# Stepwise mutation of a minibinder against a DinB-like domain-containing protein

The target is a bacterial DinB-like domain-containing protein.

Target sequence: MLRHTLATLAYRGNKALQGAPPEFATYEAGRTPGQILAHICDLFDWALQLADGKHVWRDSTPQKWNADVARFFAGLEAFDQRLASGEPLGVEAERLFQGPVADALTHVGQIAMLRRMAGCPIPGENYFVAKIETGRVGADQAAPVREF

Starting minibinder sequence: DEELEERAKKLRNDEEFLKEFFRRLFKQNGIPSKYVGQSRALQSYVNSMSDEELKDLIRETLFQ

Modelled complex:
């Protein structure tokens, strides 16, 4: 269950993060997209620590957009691989969803909204029929099945 | 620039170079070193980038 949610994050995150114009990361909206993306990456680092039974949180300084997009995918994959390893979790899986994963999903939605506000929207999509596959957490997501 | 072009080719094709790039992406973070390794997701993102985007990424990460 949780690993499929990470694949959903990869699919939706890939769509929201890719193709943004160079200036998007610093778009002024209270919190910039770059700040939100760095925070998502911090959530994946935190989730890895929680899976190992440790509570380690660090606010990173945003890197350039494409560096933090690379960090997004690398960190998400590390977390997915940790879950796939079969090693016992140091916290309940529900807590991993409730905290870092649900937060990351919310923030991907905020980035998608900021794309629209900044004039570089992503198309709407019926994610219920999207080809989201457990273990597929990279930028190589399938094309949308039904886009609007 | 020839050096950026060479590094871009290595980033797309050389596993050890990609692993070093991964390490640099997280150098300010507390991620345990056991999670720094071969990354298929990072490789796929690098391969999705245009050459100009990849050169910019290398410039920002490997030369700072």
């Amino acid at each position: 269950m949780l690993r499929h949610t990470l694949a959903t994050l990869a699919y939706r995150g890939n769509k929201a993060l890719q193709g943004a114009p160079p200036e998007f990361a610093t778009y002024e909206a209270g919190r910039t997209p770059g700040q939100i993306l760095a925070h998502i990456c911090d959530l994946f680092d935190w989730a890895l620590q929680l899976a190992d039974g440790k509570h380690v949180w660090r606010d990173s300084t945003p890197q350039k957009w494409n560096a933090d997009v690379a960090r997004f995918f690398a960190g998400l994959e590390a977390f997915d691989q940790r879950l796939a390893s079969g090693e016992p979790l140091g916290v309940e899986a529900e807590r991993l969803f409730q905290g870092p994963v649900a937060d990351a999903l919310t923030h991907v939605g905020q980035i998608a909204m900021l794309r629209r506000m900044a004039g570089c929207p992503i198309p709407g999509e019926n994610y219920f029929v999207a080809k989201i596959e457990t273990g597929r957490v990279g930028a190589d997501q399938a094309a949308p099945v039904r886009e609007f | 620039d020839e050096e950026l072009e060479e590094r871009a080719k290595k980033l797309r094709n050389d596993e050890e170079f990609l692993k070093e790039f991964f390490r640099r992406l997280f150098k300010q973070n507390g991620i345990p070193s056991k999670y720094v390794g071969q990354s298929r997701a990072l490789q796929s993102y690098v391969n999705s980038m245009s050459d100009e985007e990849l050169k910019d990424l290398i410039r920002e990460t490997l030369f700072q």

All structures and effects on binding described here are computed, not measured.

## 1. F22V+G30A

With F22V+G30A, predicted affinity falls relative to the starting binder, which remains the working design. Position 22, in binder helix 2, has no consistent target contact as either residue. Loop residue G30 grazes target R58, and alanine also brushes target D45 and Q49. Elsewhere, binder A41 gains contact with target V137, while binder S48 loses its hydrogen bond to target Q18. The effects of the two mutations cannot be separated.

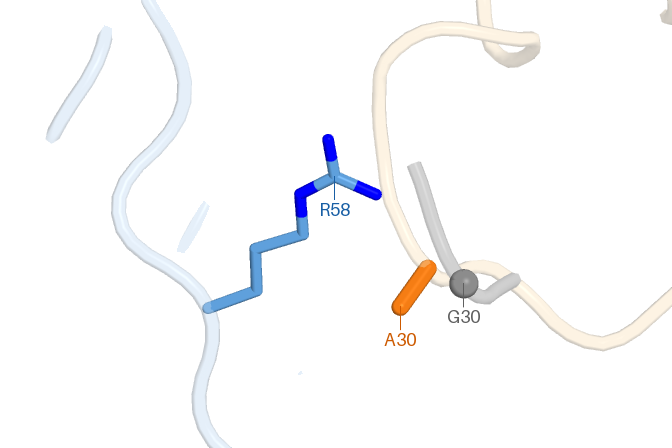
G30A beside target R58, with the old side chain in gray, the new one in orange and the target in blue. Here and below, any dashes link polar atoms that lie close in one sampled model; some don't hold up in repeat predictions, and the text doesn't count them.

## 2. M49E

M49E lowers predicted affinity sharply and is discarded. The methionine, in the loop after binder helix 4, rests against target N66, whereas the glutamate variant cannot be placed reliably on the target. One interpretation is that this partly covered position suits a flexible nonpolar side chain better than a carboxylate, which is costly to remove from water.

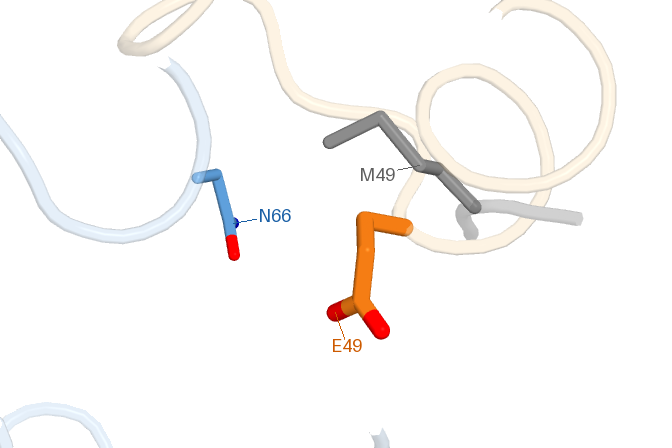
M49E shown with target N66.

## 3. Y45N+L57Y

Predicted affinity falls steeply with Y45N+L57Y, and neither mutation is kept. Y45, in binder helix 4, lies against target Q18, V69, A70, F73 and A139 and hydrogen-bonds to target N66. L57, in helix 5, contacts target N66 and A67. The variant has no dependable binding geometry. Asparagine may be too small to replace the ring, or the new tyrosine may crowd its site.

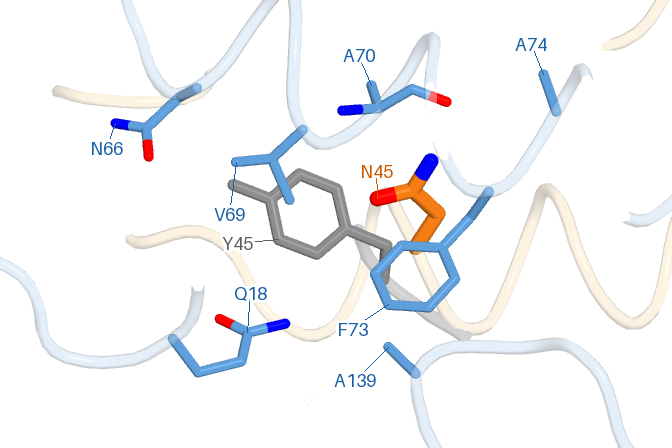
Y45N among target Q18, N66, V69, A70, F73, A74 and A139.

## 4. L42K

L42K causes a large fall in predicted affinity, leaving the working design unchanged. L42, in binder helix 4, covers target A70 and A74, and the placement of the lysine variant is uncertain. These alanines form a nonpolar patch on a target helix, which probably offers nothing to compensate for burying a charged amine.

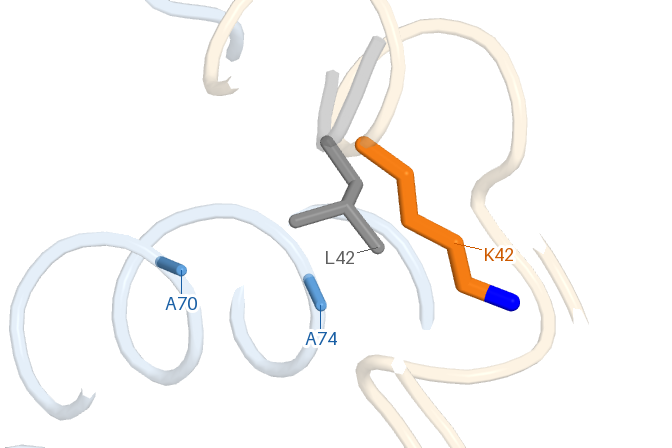
L42K near target A70 and A74, with the variant superimposed on the earlier design's pose.

## 5. Y45F

With Y45F, predicted affinity rises sharply, and the variant becomes the working design. Phenylalanine keeps the ring's contacts with target Q18, V69, A70, F73 and A139, and packs against target N66 in place of the hydrogen bond. Binder F26 trades target R71 for G75 and A78, and binder I31 reaches target D45. Binder L25 and L57 lose contact with target A67 and N66, respectively.

Only a hydroxyl is removed, which suggests that accommodating it in this largely nonpolar site costs more than its hydrogen bond returns.

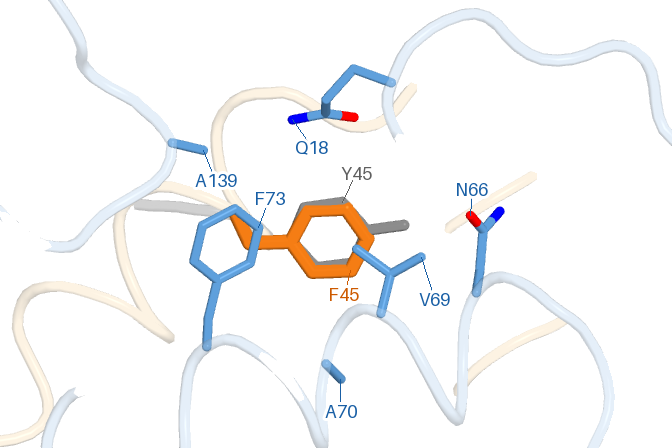
Y45F surrounded by target Q18, N66, V69, A70, F73 and A139.

## 6. A41Y

Adding A41Y makes predicted affinity fall far below that of the working design, so it is dropped. A41, in binder helix 4, sits against target F73, E77 and V137, with its backbone hydrogen-bonded to E77. No reliable arrangement emerges for the tyrosine variant. The helix probably approaches the target too closely here to admit an aromatic ring.

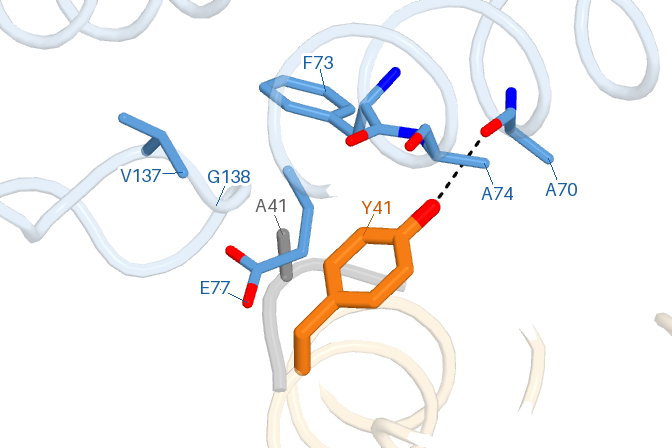
A41Y with target A70, F73, A74, E77, V137 and G138.

## 7. E15P

Predicted affinity falls with E15P, which is not retained. Neither residue at this position in binder helix 2 engages the target consistently. The binder nevertheless shifts, with its F22 and F26 leaving target A74 for A70. Proline restricts the backbone and lacks an amide hydrogen, so it may disturb the helix and affect the interface indirectly.

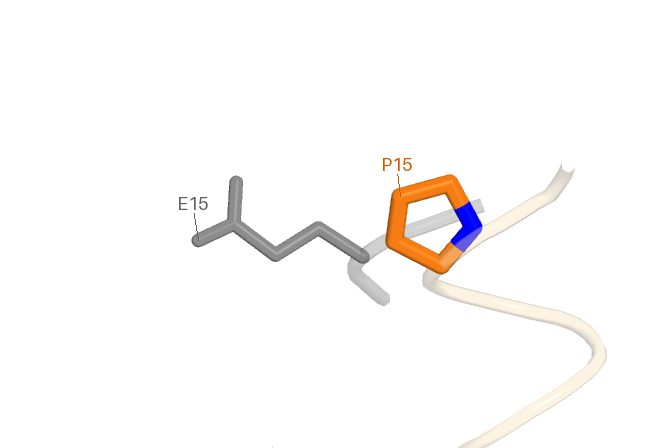
E15P, with no target residue near enough to be drawn.

## 8. K55E

K55E brings a steep fall in predicted affinity and is set aside. Position 55, in binder helix 5, has no persistent target contact before or after. The binder repositions, gaining a hydrogen bond from its N29 to target Q63 but losing packing by its F22, L25 and F26 on target A74, A70 and G75, respectively. The charge reversal may act within the binder, but direct contacts do not explain the result.

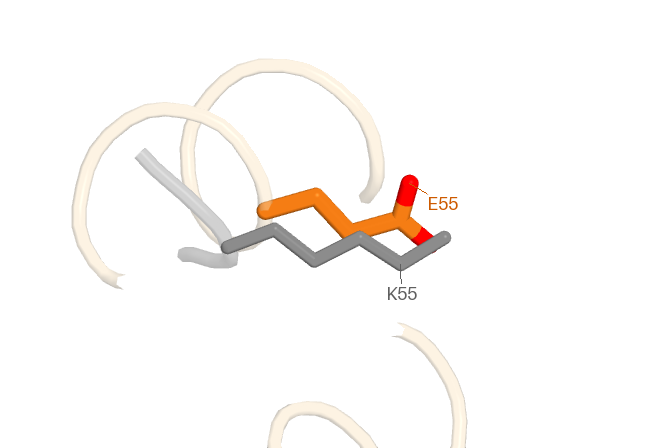
K55E, with no target residue within drawing range.

## 9. G30D+T61A

The pair G30D+T61A lowers predicted affinity, and the working design stands. In the binder loop, D30 replaces a glancing contact with target R58 by a salt bridge and a backbone hydrogen bond. In helix 5, T61A removes a faint contact with target A67, and the binder as a whole shifts. The new salt bridge may be too exposed to repay the loss of glycine's flexibility, although T61A could also be responsible.

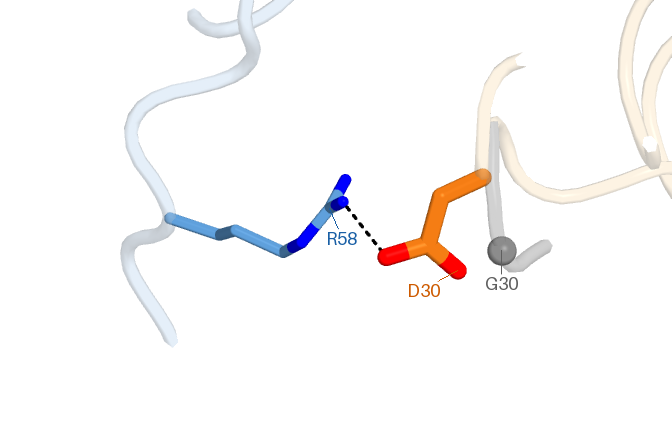
G30D and target R58, with the earlier binder superimposed on the new pose.

## 10. G30Q+L42Y

For G30Q+L42Y, the fall in predicted affinity is large, and both mutations are discarded. In the working design, G30 only skims target R58, while L42 lies on target A70. The variant's position is too uncertain to assign new contacts. Tyrosine may be too bulky or polar for the leucine's place, but the glutamine's contribution is unresolved.

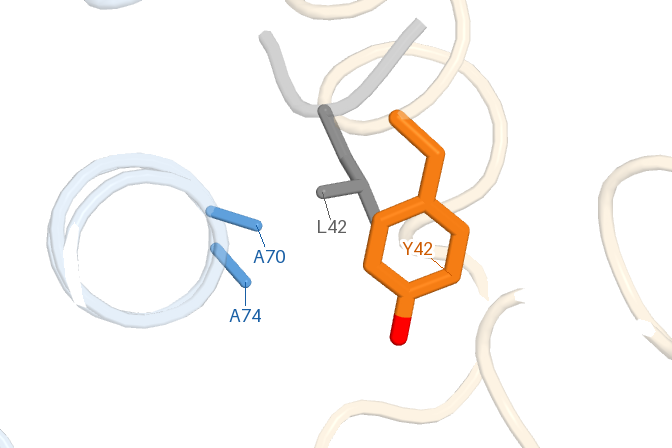
L42Y opposite target A70 and A74.

## 11. R40N+S44A

Predicted affinity falls when R40N+S44A is introduced, so the pair is not kept. Both positions lie in binder helix 4. The backbone hydrogen bond from R40 to target E77 gives way to a marginal contact. Alanine at 44 still touches target D140 but loses serine's packing on target A139 and its hydrogen bond to that residue's backbone. Losing these polar links plausibly contributes, though the binder also moves.

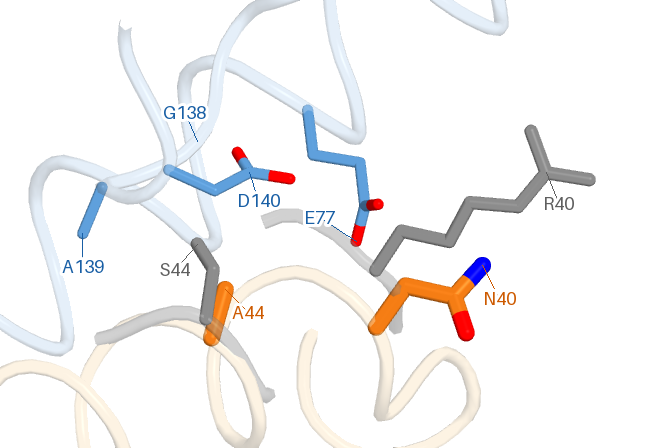
R40N+S44A alongside target E77, G138, A139 and D140.

## 12. Q38D+S39T

Q38D+S39T leads to a fall in predicted affinity and is not carried forward. Binder loop residue Q38 lightly touches target E77 and Q81, whereas aspartate presses against E77, bringing negative charges together. Position 39, in helix 4, only grazes target E77 as either serine or threonine. Charge repulsion is a likely explanation, but the aspartate is not tested alone and the pose changes too.

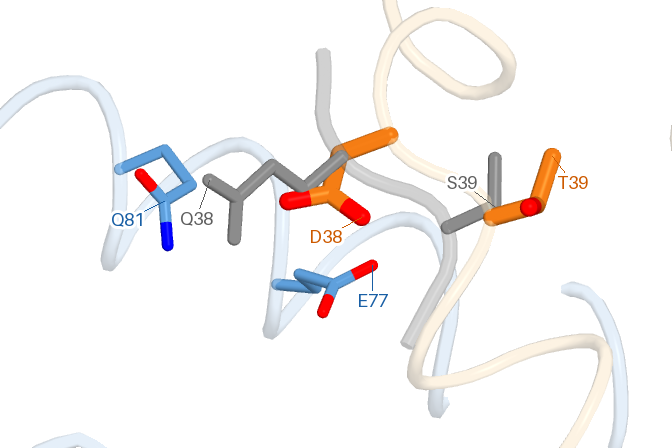
Q38D+S39T next to target E77 and Q81.

## 13. L11A+Q38Y

Predicted affinity rises with L11A+Q38Y, and both mutations join Y45F in the working design. Position 11, in binder helix 1, has no stable target contact as either residue. Where glutamine only brushes the surface, Y38 lies across target A74, E77, A78 and Q81. The binder resettles, with its F22 and F26 moving from target A74 to A70, and its L25 from target A70 to A67.

A broad, uncharged ring seems well suited to covering these alanines without repelling target E77. An indirect contribution from L11A cannot be excluded.

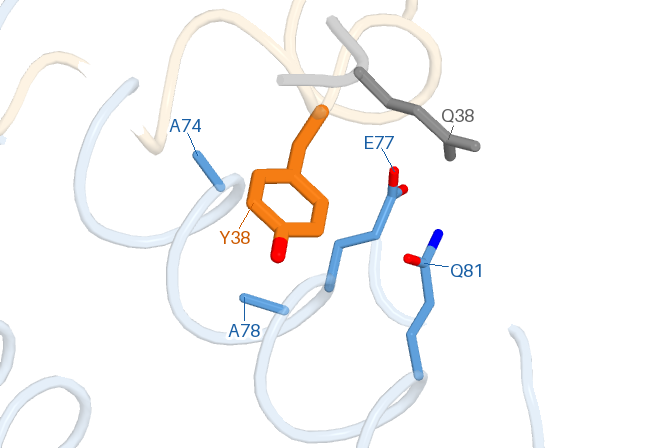
Q38Y with target A74, E77, A78 and Q81, the earlier binder being overlaid on the new pose.

## 14. A41W+S48Q

A41W+S48Q sharply lowers predicted affinity relative to the new working design and is rejected. In binder helix 4, tryptophan keeps contact with target F73 and reaches target G138, A139 and D140. It hydrogen-bonds to target E77, but alanine's packing and backbone bond there are lost. Binder Q48 preserves serine's hydrogen bond to target Q18 and adds another to the target A139 backbone.

The binder shifts as these contacts form. Together with A41Y, this suggests that bulk at position 41 disrupts a close fit, although S48Q is not isolated.

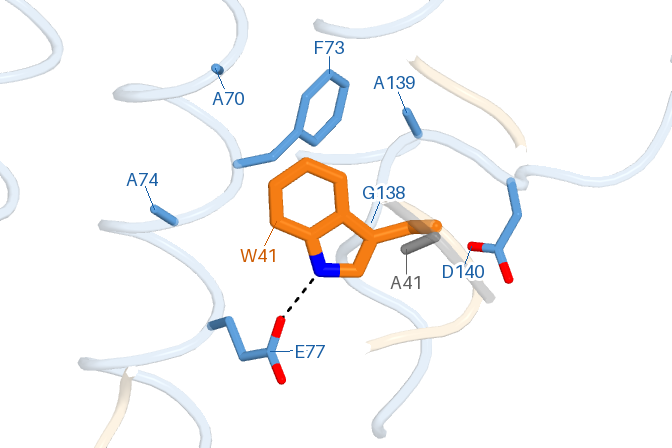
A41W near target F73, E77 and G138 to D140, with the earlier binder aligned to the new pose.

## 15. S44E+E60T

A large fall in predicted affinity follows S44E+E60T, and neither is adopted. In binder helix 4, glutamate keeps serine's contact with target D140 and hydrogen-bonds to the backbone of target A139 and D140, but places its charge near the D140 carboxylate. In helix 5, E60T reduces a salt bridge with target K64 to simple packing. The pose shifts, and either electrostatic change could outweigh the added hydrogen bonds.

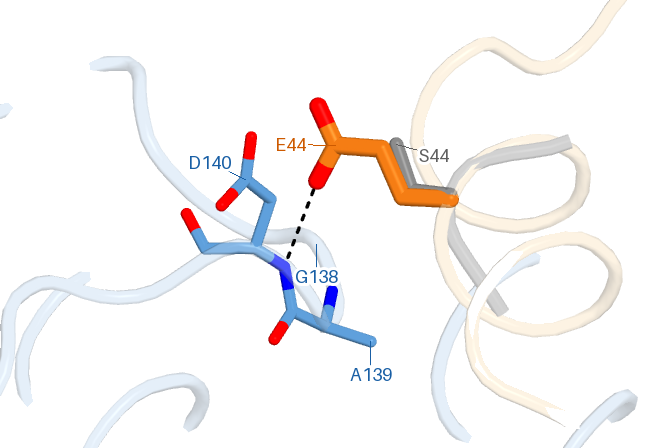
S44E beside target G138, A139 and D140.

## 16. F26M+Y35N

With F26M+Y35N, predicted affinity falls steeply, so the working design is unchanged. Y35, in binder helix 3, hydrogen-bonds to target D45 and spreads over target D45, L48, A74, G75 and A78. Asparagine maintains none of these contacts. In helix 2 of the repositioned binder, residue 26 exchanges target A70 for R71. Uncovering the tyrosine's broad patch is probably costly, though F26M may share responsibility.

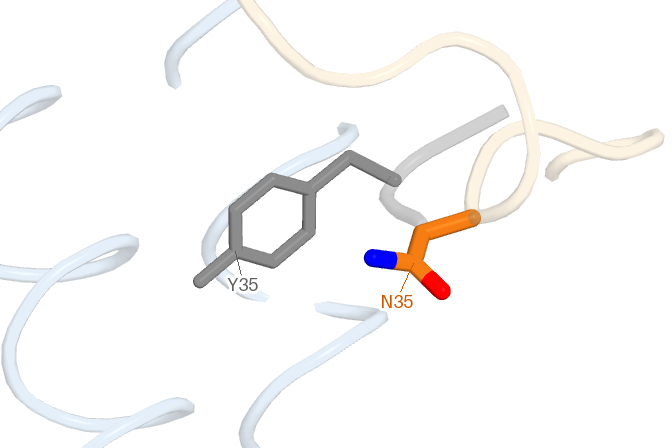
Y35N, with the earlier binder overlaid on the new pose and no target residue close enough to show.

## 17. N29I+M49Y

N29I+M49Y greatly lowers predicted affinity and is dropped. N29, in binder helix 2, contacts target Q63 and A67 and hydrogen-bonds to the target K64 backbone, while binder M49 rests on target N66. The variant yields no trustworthy pose. Isoleucine cannot form side-chain hydrogen bonds, and tyrosine is less adaptable in shape than methionine, so either mutation could spoil the fit.

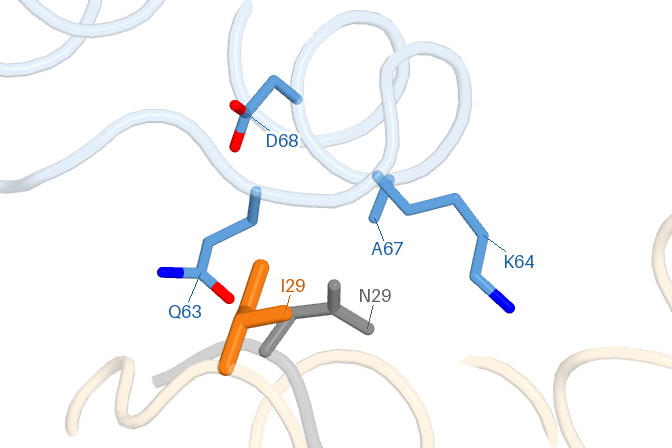
N29I with target Q63, K64, A67 and D68, the variant being aligned to the earlier design's pose.

## 18. L42E+F45I

Predicted affinity falls sharply with L42E+F45I, and neither helix 4 mutation is retained. Binder L42 lightly contacts target A70 and A74, whereas glutamate finds no lasting partner. Isoleucine at 45 keeps target A70 and F73 but loses Q18, N66 and V69. Binder S44 gains contacts with target G138 and A139, while binder S48 loses its hydrogen bond to target Q18. Hydrophobicity alone seems not to replace the ring's reach, although the charge at 42 may also matter.

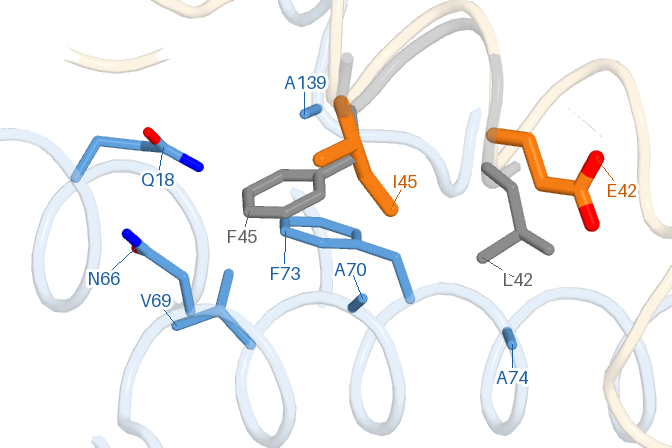
L42E+F45I among target Q18, N66, V69, A70, F73, A74 and A139.

## 19. R40Y+F45S

R40Y+F45S produces a large fall in predicted affinity and is discarded. In binder helix 4, tyrosine replaces the salt bridge between R40 and target E77 with packing on target E77, G138 and D140 and a hydrogen bond to D140. Serine at 45 touches only target A70, giving up Q18, N66, V69 and F73. The tyrosine's new contacts apparently cannot offset the vacated aromatic site, the lost charge pair, or both.

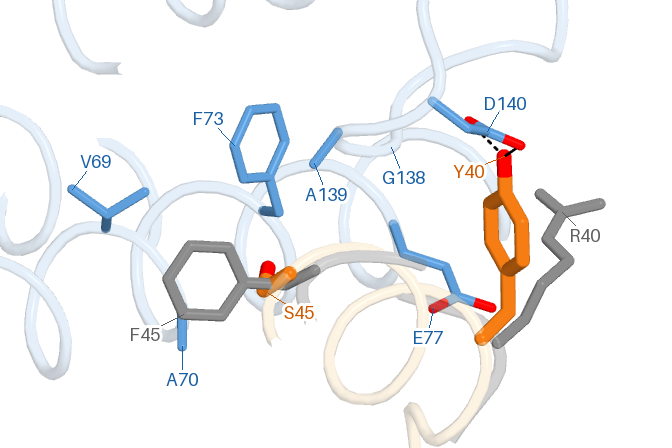
R40Y+F45S with target V69, A70, F73, E77 and G138 to D140.

## Final design and what the target favors

The best design overall carries L11A+Q38Y+Y45F. Its predicted affinity is far above that of the starting binder, and its interface is modelled with confidence.

Final sequence: DEELEERAKKARNDEEFLKEFFRRLFKQNGIPSKYVGYSRALQSFVNSMSDEELKDLIRETLFQ

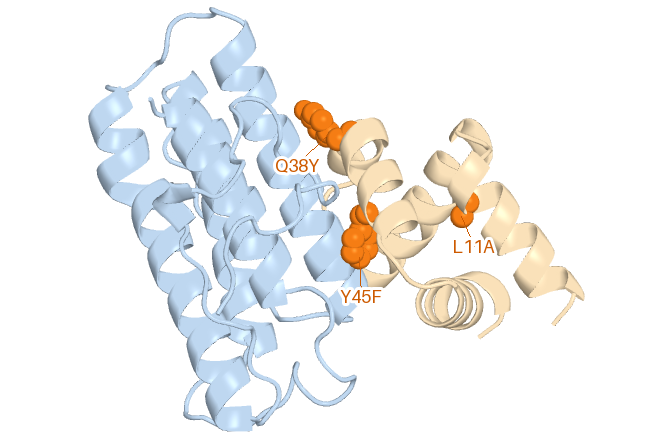
The whole final complex, with the target in pale blue, the binder in pale orange and the side chains that differ from the start as orange spheres.

The predictions favor a binder that covers the alanine-rich target helix from N66 to Q81 with aromatic and other nonpolar side chains. The clearest preference is for phenylalanine at binder position 45, against target V69, A70 and F73. Tyrosines at binder positions 35 and 38 extend the coverage over target A74 and A78, though their support comes from paired mutations. Position 41 appears to need a small residue such as alanine, while leucine at 42 and methionine at 49 are favored over the charged replacements tried.

Around this core, the favored design pairs binder R40 with target E77 and binder E60 with target K64. It also keeps hydrogen bonds from binder N29 to the target K64 backbone and from binder S48 to target Q18, with a small, neutral serine at 44. None of these is tested in isolation.

The predictions argue against bulk at binder position 41, charge at 42 or 49, and smaller side chains at 35 or 45. They also suggest avoiding acidic residues at 38 and 44, which face target E77 and D140, and keeping binder G30, E15 and K55 despite their having little or no target contact. Added hydrogen bonds or salt bridges do not by themselves ensure higher predicted affinity, and close nonpolar fit appears the better guide on this surface.